# Refining a minibinder against a tail assembly chaperone

The target was a tail assembly chaperone, or possibly one domain of it: MSKLGTTRPTAVVNVVTNLNLLAEHQSANEELERLNRTQSSSDRLNSAYSKEIREQAKHIQKLEAQMDESTVCVKLRALKRTQYAEVTAKHPPREDNDVDSMFGVNTDTFGDDVIPLSIVDAWNKGTKKKVAFTGDDWAEEAEEFTDAQYSEFVQAVININRGATSVPFSQNASFMSRS

The starting design was a 69-residue minibinder: QRSEERQKLFAEIFRLMIKISEKLKKKGASDDKQEQFRKLMKEFKENMGNEAFLRKYRRQFRQLLNQLQ

Folding the sequences together gives this model.
Amino acid sequence: MSKLGTTRPTAVVNVVTNLNLLAEHQSANEELERLNRTQSSSDRLNSAYSKEIREQAKHIQKLEAQMDESTVCVKLRALKRTQYAEVTAKHPPREDNDVDSMFGVNTDTFGDDVIPLSIVDAWNKGTKKKVAFTGDDWAEEAEEFTDAQYSEFVQAVININRGATSVPFSQNASFMSRS
Amino acid sequence: QRSEERQKLFAEIFRLMIKISEKLKKKGASDDKQEQFRKLMKEFKENMGNEAFLRKYRRQFRQLLNQLQ
């Protein structure tokens, strides 16, 4: 623990491994809403209708448990300042690339170097059990990610290492611009 | 939960910027579209600390990308 009480920032990235479950969950909720919305008959009061609603609710709960169990949480921690500087120095922005210039790094190559160094924990979201996923696993496992999933890791690691760069708003300026 | 949604919005915007940059290089960038991109990135950089604006910037970057397709 530092003498000043500072700690390096962290972020958690959730990797959903089965996106079909998300679509099934949405469809199941739409069906439950339809069942509850159809109130023009006495079907709601008979036992067959009540059972259908209960079975749909159980289906949704099962899907939610499956979605959580298909989600791995990966915790990233910012590198020490000098270590981060060493990694960024190996991945300088490409010439005449506006995105690289904005972030100060080669956005094509930086992630695969910095992310493995930043992984400090992983667990299954649903079971809470530890998942064996470390920086040594990154290169192989990242090949299976969608572009969206990969981008989430890149942005998360950049954000925690750059920190919040906003100086707290002046109270006067912040209040005056409030709308 | 809210932190997770903010991270996803940032990641989407980041991915959009990369795609726009690639399209501008492939097409031999129009000065007009290049300037629009740089202006939008500058605005985003200045305002990215305000979560209320993130969806606006995602929409604006999406619109720019669509104009390049």

The binder met the target with two helices. On the first, Phe14 lay against target Phe103, Thr107, Ser151, Val154 and Gln155, with Ala11 and Arg15 alongside near target Ser151. On the second, Phe37, Met41, Phe44 and Lys45 covered the target stretch bearing Asp98, Val99 and Met102, while Arg38 formed a salt bridge with Asp98.

All structures and binding outcomes here came from computation, and none was measured. Each trial made replacements in the parent, the best design up to that point, and was compared with it.

## 1. Positions 4 and 10

Glu4Asp/Phe10Ile scored below the parent. On the first helix, the shorter Asp4 lost a hydrogen bond to target Asn14 and sat near the similarly charged target Glu152. Ile10 packed on target Gln155, which Phe10 had only grazed, but binder Phe37 left target Val99. Neither replacement could be singled out, and the starting design was retained.

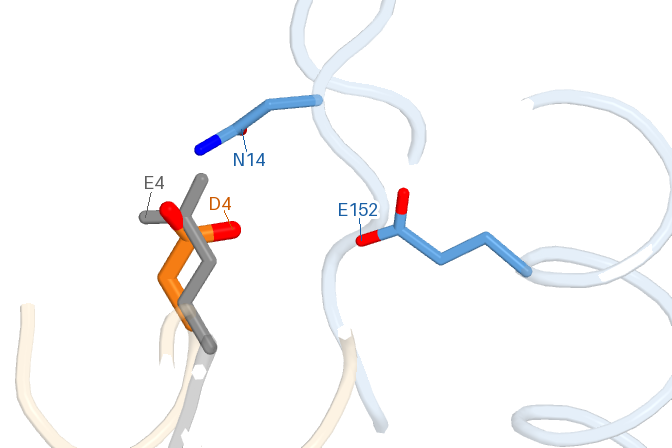
Glu4Asp near target Asn14 and Glu152, with the old side chain gray, the new one orange and target residues blue. Only one of the repeated predictions is pictured each time, with dashes for its possible hydrogen bonds; the text follows the consensus of the predictions, so the two can differ.

## 2. Positions 10 and 11

Phe10Tyr/Ala11Leu was computed to be strongly unfavorable and was discarded. No reliable binding pose emerged. Ala11 had nestled against target Ser151 and Glu152, so the much larger leucine may not have fitted, although the tyrosine was not tested separately.

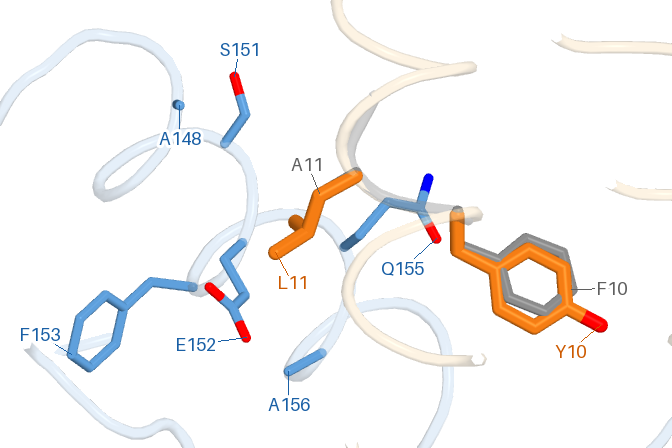
Ala11Leu and Phe10Tyr, overlaid on the earlier pose, near target Ser151, Glu152 and Gln155.

## 3. Positions 21 and 26

Ser21His/Lys26Glu was expected to help, and became the parent. Ser21, farther along the first helix, had hardly reached target Asn97 and Val99. Histidine's larger, polar ring both packed on Asn97 and hydrogen-bonded to it, though binder Gln34 lost its bond to target Asp98. Position 26 made no lasting contact either way, so His21 was the likelier contributor.

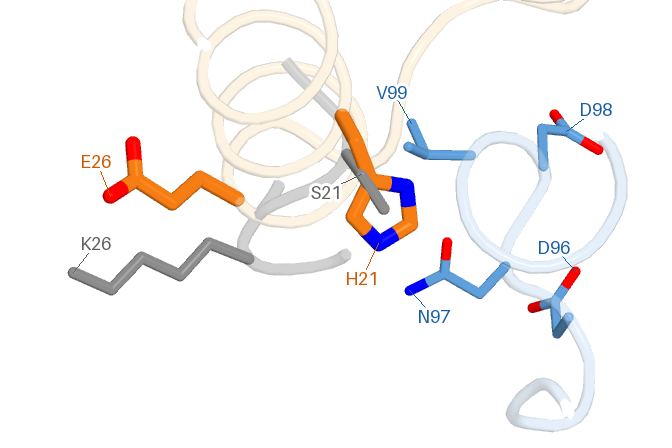
Ser21His and Lys26Glu, with target Asn97 and Val99.

## 4. Positions 10, 11 and 14

Phe10Leu/Ala11His/Phe14His scored far below the parent, with no dependable pose, and was dropped. Phe10 had rested on target Gln155, and Phe14 on target Phe103, Thr107 and Val154. A polar histidine plausibly suited that largely nonpolar patch poorly, while another may have crowded the space at position 11.

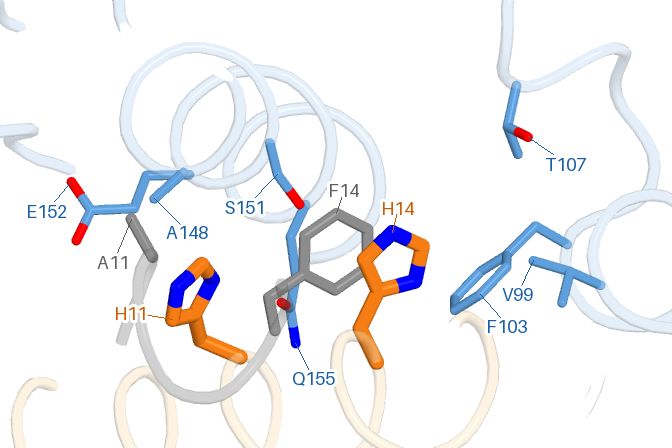
Phe14His and Ala11His near target Phe103, Thr107, Ser151 and Glu152.

## 5. Positions 4, 11 and 18

Glu4Gln/Ala11Leu/Ile18Ser was expected to be a much weaker binder and was set aside. Its placement was too uncertain to read contacts from. Glu4 had bonded to target Asn14, and Ile18 had only brushed target Val99 and Thr107. As in trials 2 and 4, position 11 had grown, again suggesting crowding against the target helix.

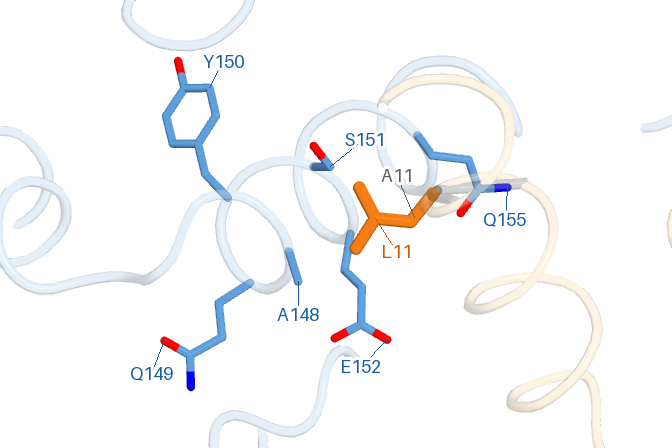
Ala11Leu, overlaid on the earlier pose, beside target Ser151 and Glu152.

## 6. Positions 10 and 21

Phe10Met/His21Ala was computed to be unfavorable, so the parent stayed. Alanine lacked the reach and polar atoms to keep histidine's contacts with target Asn97, and Met10 largely withdrew from target Gln155. These losses apparently outweighed a new salt bridge from binder Lys8 to target Glu152.

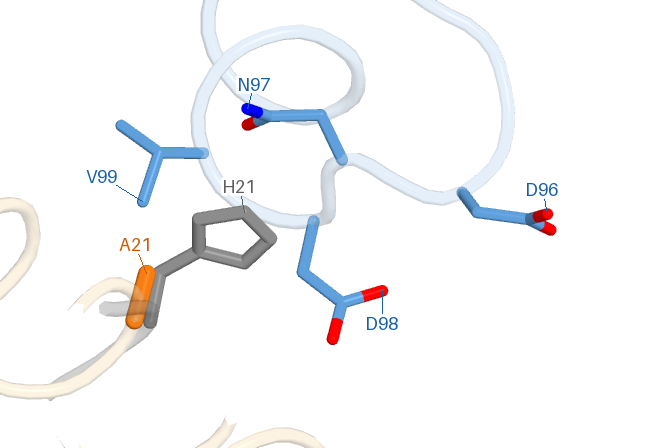
His21Ala near target Asn97 and Val99.

## 7. Positions 4 and 44

Glu4Asp/Phe44Tyr scored above the parent and replaced it. On the second helix, Tyr44 preserved the aromatic packing on target Met102. Asp4 gave up the hydrogen bond to target Asn14, while binder Lys8 gained a salt bridge to target Glu152. That bridge may have helped, but the contacts offered no clear explanation, and Asp4 had also appeared in the lower-scoring trial 1.

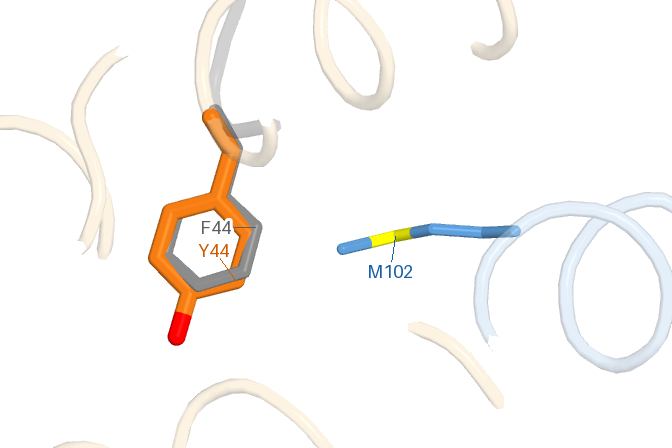
Phe44Tyr against target Met102.

## 8. Positions 37 and 38

Phe37Leu/Arg38Gln was expected to hurt and was not kept. Leucine lost the hold that the larger ring had on target Val99. Gln38 still packed on target Asp98, exchanging the salt bridge for a hydrogen bond. Either the lost nonpolar contact or the lost charge could have been responsible.

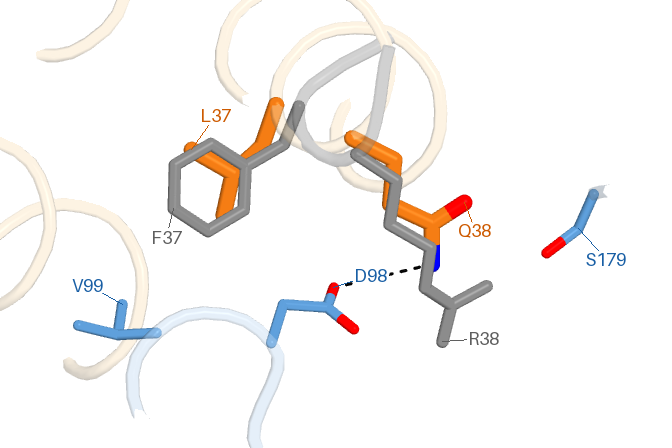
Arg38Gln and Phe37Leu near target Asp98 and Val99.

## 9. Positions 14 and 15

Phe14Lys/Arg15Glu was computed to be highly unfavorable, yielded no trustworthy pose and was rejected. Lysine introduced a charge where the ring had covered target Phe103 and Val154. Arg15 had lain along target Asp147, Ala148 and Ser151, where a glutamate would probably be repelled by the aspartate.

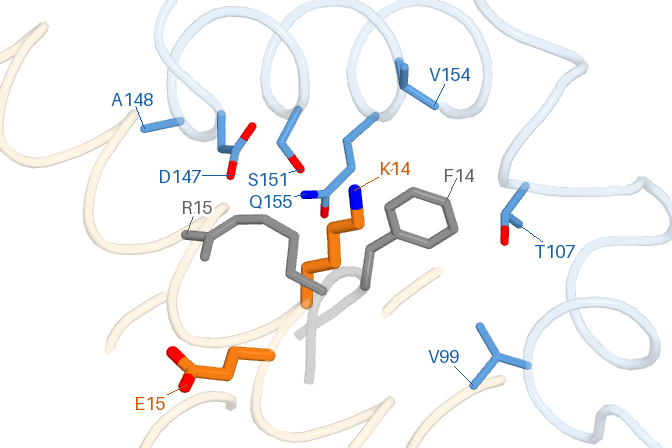
Phe14Lys and Arg15Glu near target Asp147, Ser151, Val154 and Gln155.

## 10. Positions 8, 45 and 50

Lys8Arg/Lys45Ile/Asn50Ser scored below the parent, which was retained. Arg8 lost the salt bridge to target Glu152. Ile45 still packed on target Met102 but could not donate lysine's hydrogen bond to its backbone, and loop position 50 stayed clear of the target. The binder also shifted, pulling its Met17 and Tyr44 off Met102, which may have added to the cost.

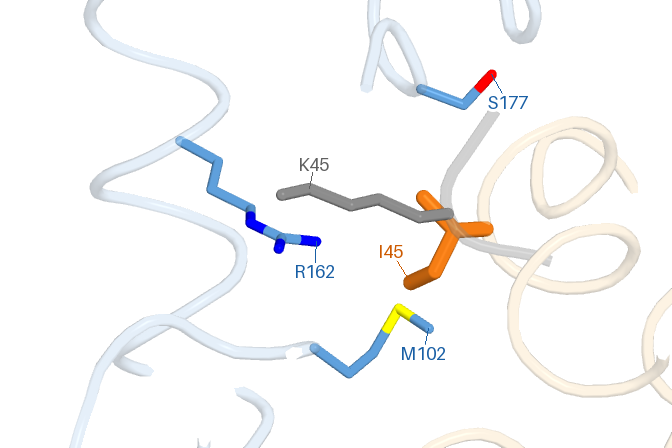
Lys45Ile near target Met102 and Arg162.

## 11. Positions 7, 10 and 41

Gln7Ser/Phe10Tyr/Met41Leu was expected to be a stronger binder and was carried forward. Ser7 hydrogen-bonded to target Glu152, which Gln7 had merely skimmed. Tyr10 kept the packing on target Gln155, though not Asn159. Leu41 held target Asp98 and Met102 but released Val99, which binder Met17 now covered, while binder Phe37 reached Asp98. The credit could not be divided, but tolerance of Tyr10 pointed toward Leu11 as the trouble in trial 2.

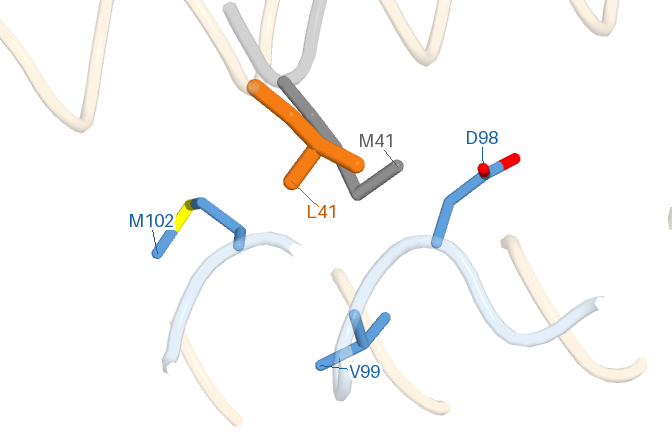
Met41Leu beside target Asp98, Val99 and Met102.

## 12. Positions 1 and 15

Gln1Met/Arg15Ile scored about level with the parent and was not adopted. Position 1 had no stable contact. Ile15 lost target Asp147 but still packed on Ala148 and Ser151, suggesting that a positive charge was dispensable here. Near target Glu152, binder Lys8's salt bridge and binder Asp4's like-charge contact both disappeared.

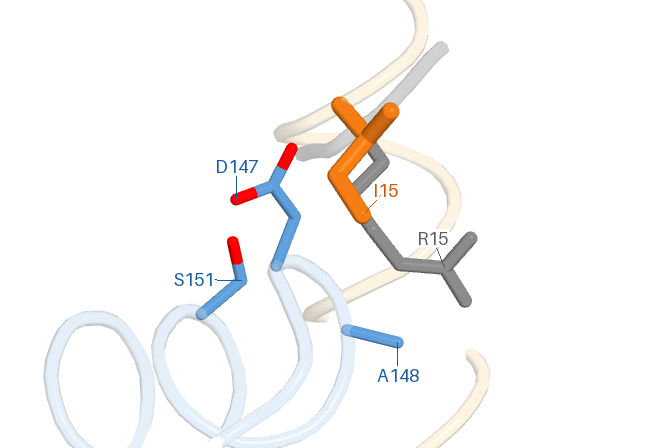
Arg15Ile against target Asp147, Ala148 and Ser151.

## 13. Positions 38 and 45

Arg38Gln/Lys45Ser was computed to be roughly neutral, leaving the parent in place. Gln38 again hydrogen-bonded to target Asp98, and Ser45 touched target Met102 without bonding to its backbone. Neither original polar link seemed essential, which made Phe37Leu the likelier cause of the decline in trial 8.

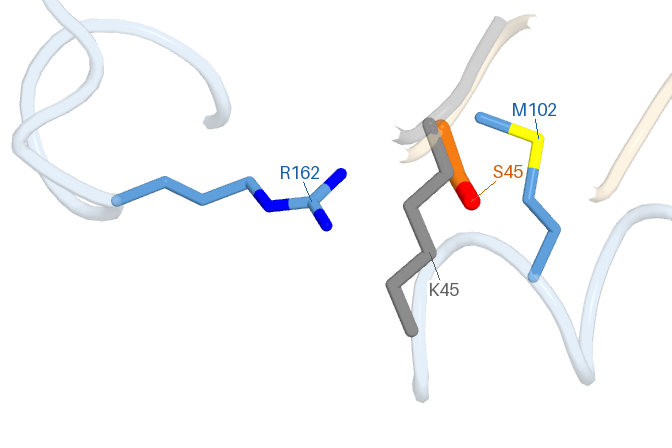
Lys45Ser near target Met102 and Arg162.

## 14. Positions 14, 44 and 50

Phe14Tyr/Tyr44Lys/Asn50Ala was expected to hurt and was discarded. Tyr14 kept the same target neighbors, Lys44 still lay on target Met102, and Ala50 lost only a glancing contact with target Val167. However, the pose moved, and binder Ser7 and Lys8 both lost their links to target Glu152. The added hydroxyl at 14 or the missing ring at 44 may have disturbed the fit.

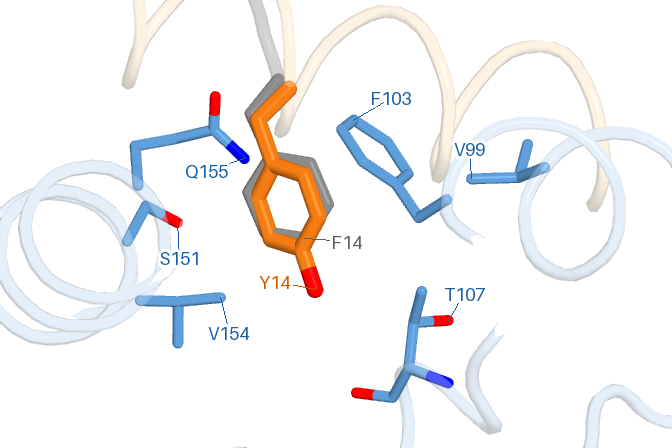
Phe14Tyr among target Phe103, Thr107, Ser151, Val154 and Gln155.

## 15. Positions 21 and 41

His21Ser/Leu41Met, which restored two starting residues, scored below the parent and was dropped. Serine lost the contacts with target Asn97, as alanine had. Met41 regained target Val99, but binder Met17 left it, and binder Ser7 lost its bond to target Glu152.

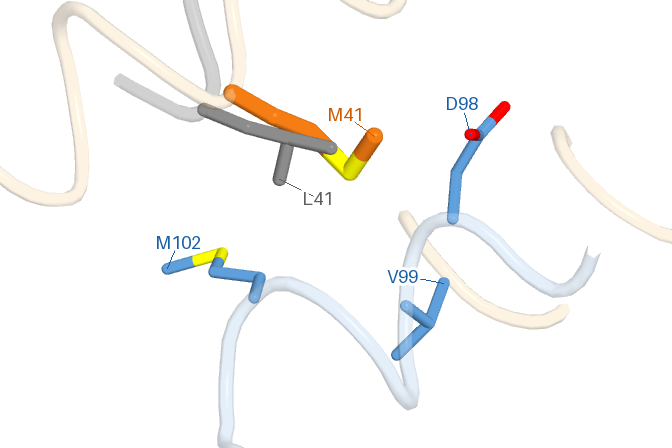
Leu41Met beside target Asp98, Val99 and Met102.

## 16. Positions 15 and 41

Arg15Asp/Leu41Met was expected to be a far weaker binder and was rejected. Asp15 scarcely touched target Asp147 and Ser151. Met41 again reached target Val99, while binder Ser7 and Lys45 lost their hydrogen bonds. Since isoleucine had been tolerated at 15 and both acidic variants fared badly, repulsion from Asp147 was a plausible cause.

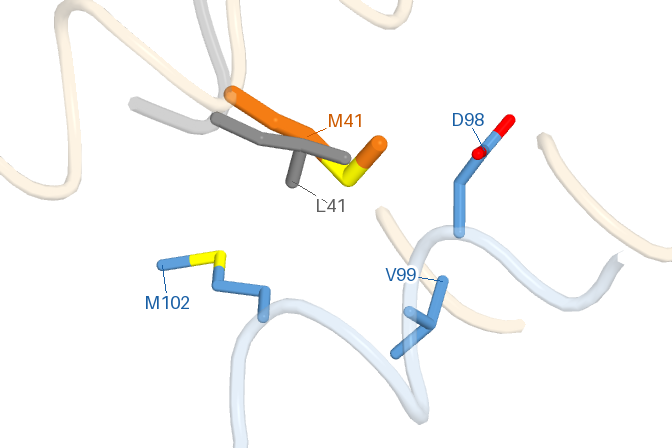
Leu41Met with target Asp98, Val99 and Met102.

## 17. Positions 38 and 47

Arg38Glu/Asn47Gln was computed to make little difference, and the parent stood. Position 47, on the second helix, made no steady contact. Glu38 turned the salt bridge with target Asp98 into a like-charge pairing at no evident cost, a result the contacts did not explain.

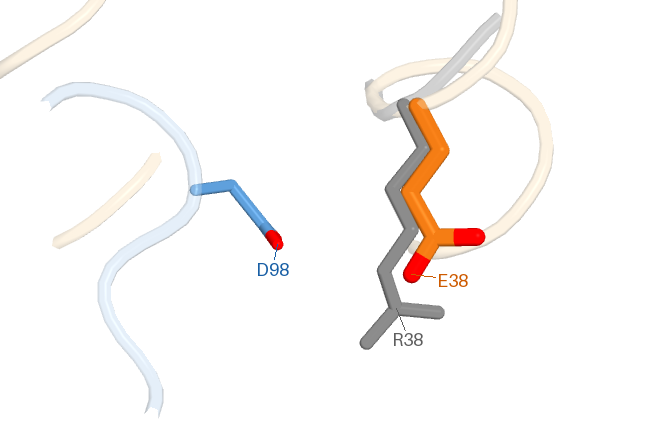
Arg38Glu beside target Asp98.

## The resulting design

The best design came from trial 11: QRSDERSKLYAEIFRLMIKIHEKLKEKGASDDKQEQFRKLLKEYKENMGNEAFLRKYRRQFRQLLNQLQ

It carried Glu4Asp/Gln7Ser/Phe10Tyr/Ser21His/Lys26Glu/Met41Leu/Phe44Tyr and scored far above the start, with a confidently predicted interface.

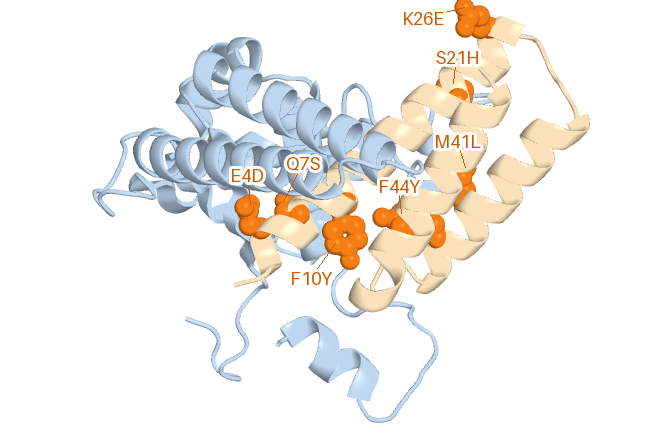
The final complex, with the target pale blue, the binder pale orange and side chains that differ from the start as orange spheres.

## What the target wanted from a binder

Because replacements always came in groups, these preferences were inferences. On the binder's first helix, the predictions favored a small alanine at 11 against target Ser151 and Glu152, phenylalanine at 14 on the patch around target Phe103 and Val154, and histidine at 21 reaching target Asn97. Ser7 and Lys8 supplied polar partners for target Glu152, and an aromatic ring at 10 suited target Gln155.

Around target Asp98, Val99 and Met102, the predictions favored nonpolar packing from binder Met17, Phe37, Leu41 and Tyr44. Binder positions 38 and 45 did not appear to need their positive charges. The changes to avoid were bulk at 11, a polar or charged residue at 14, an acid at 15 beside target Asp147, and smaller side chains at 21 or 37.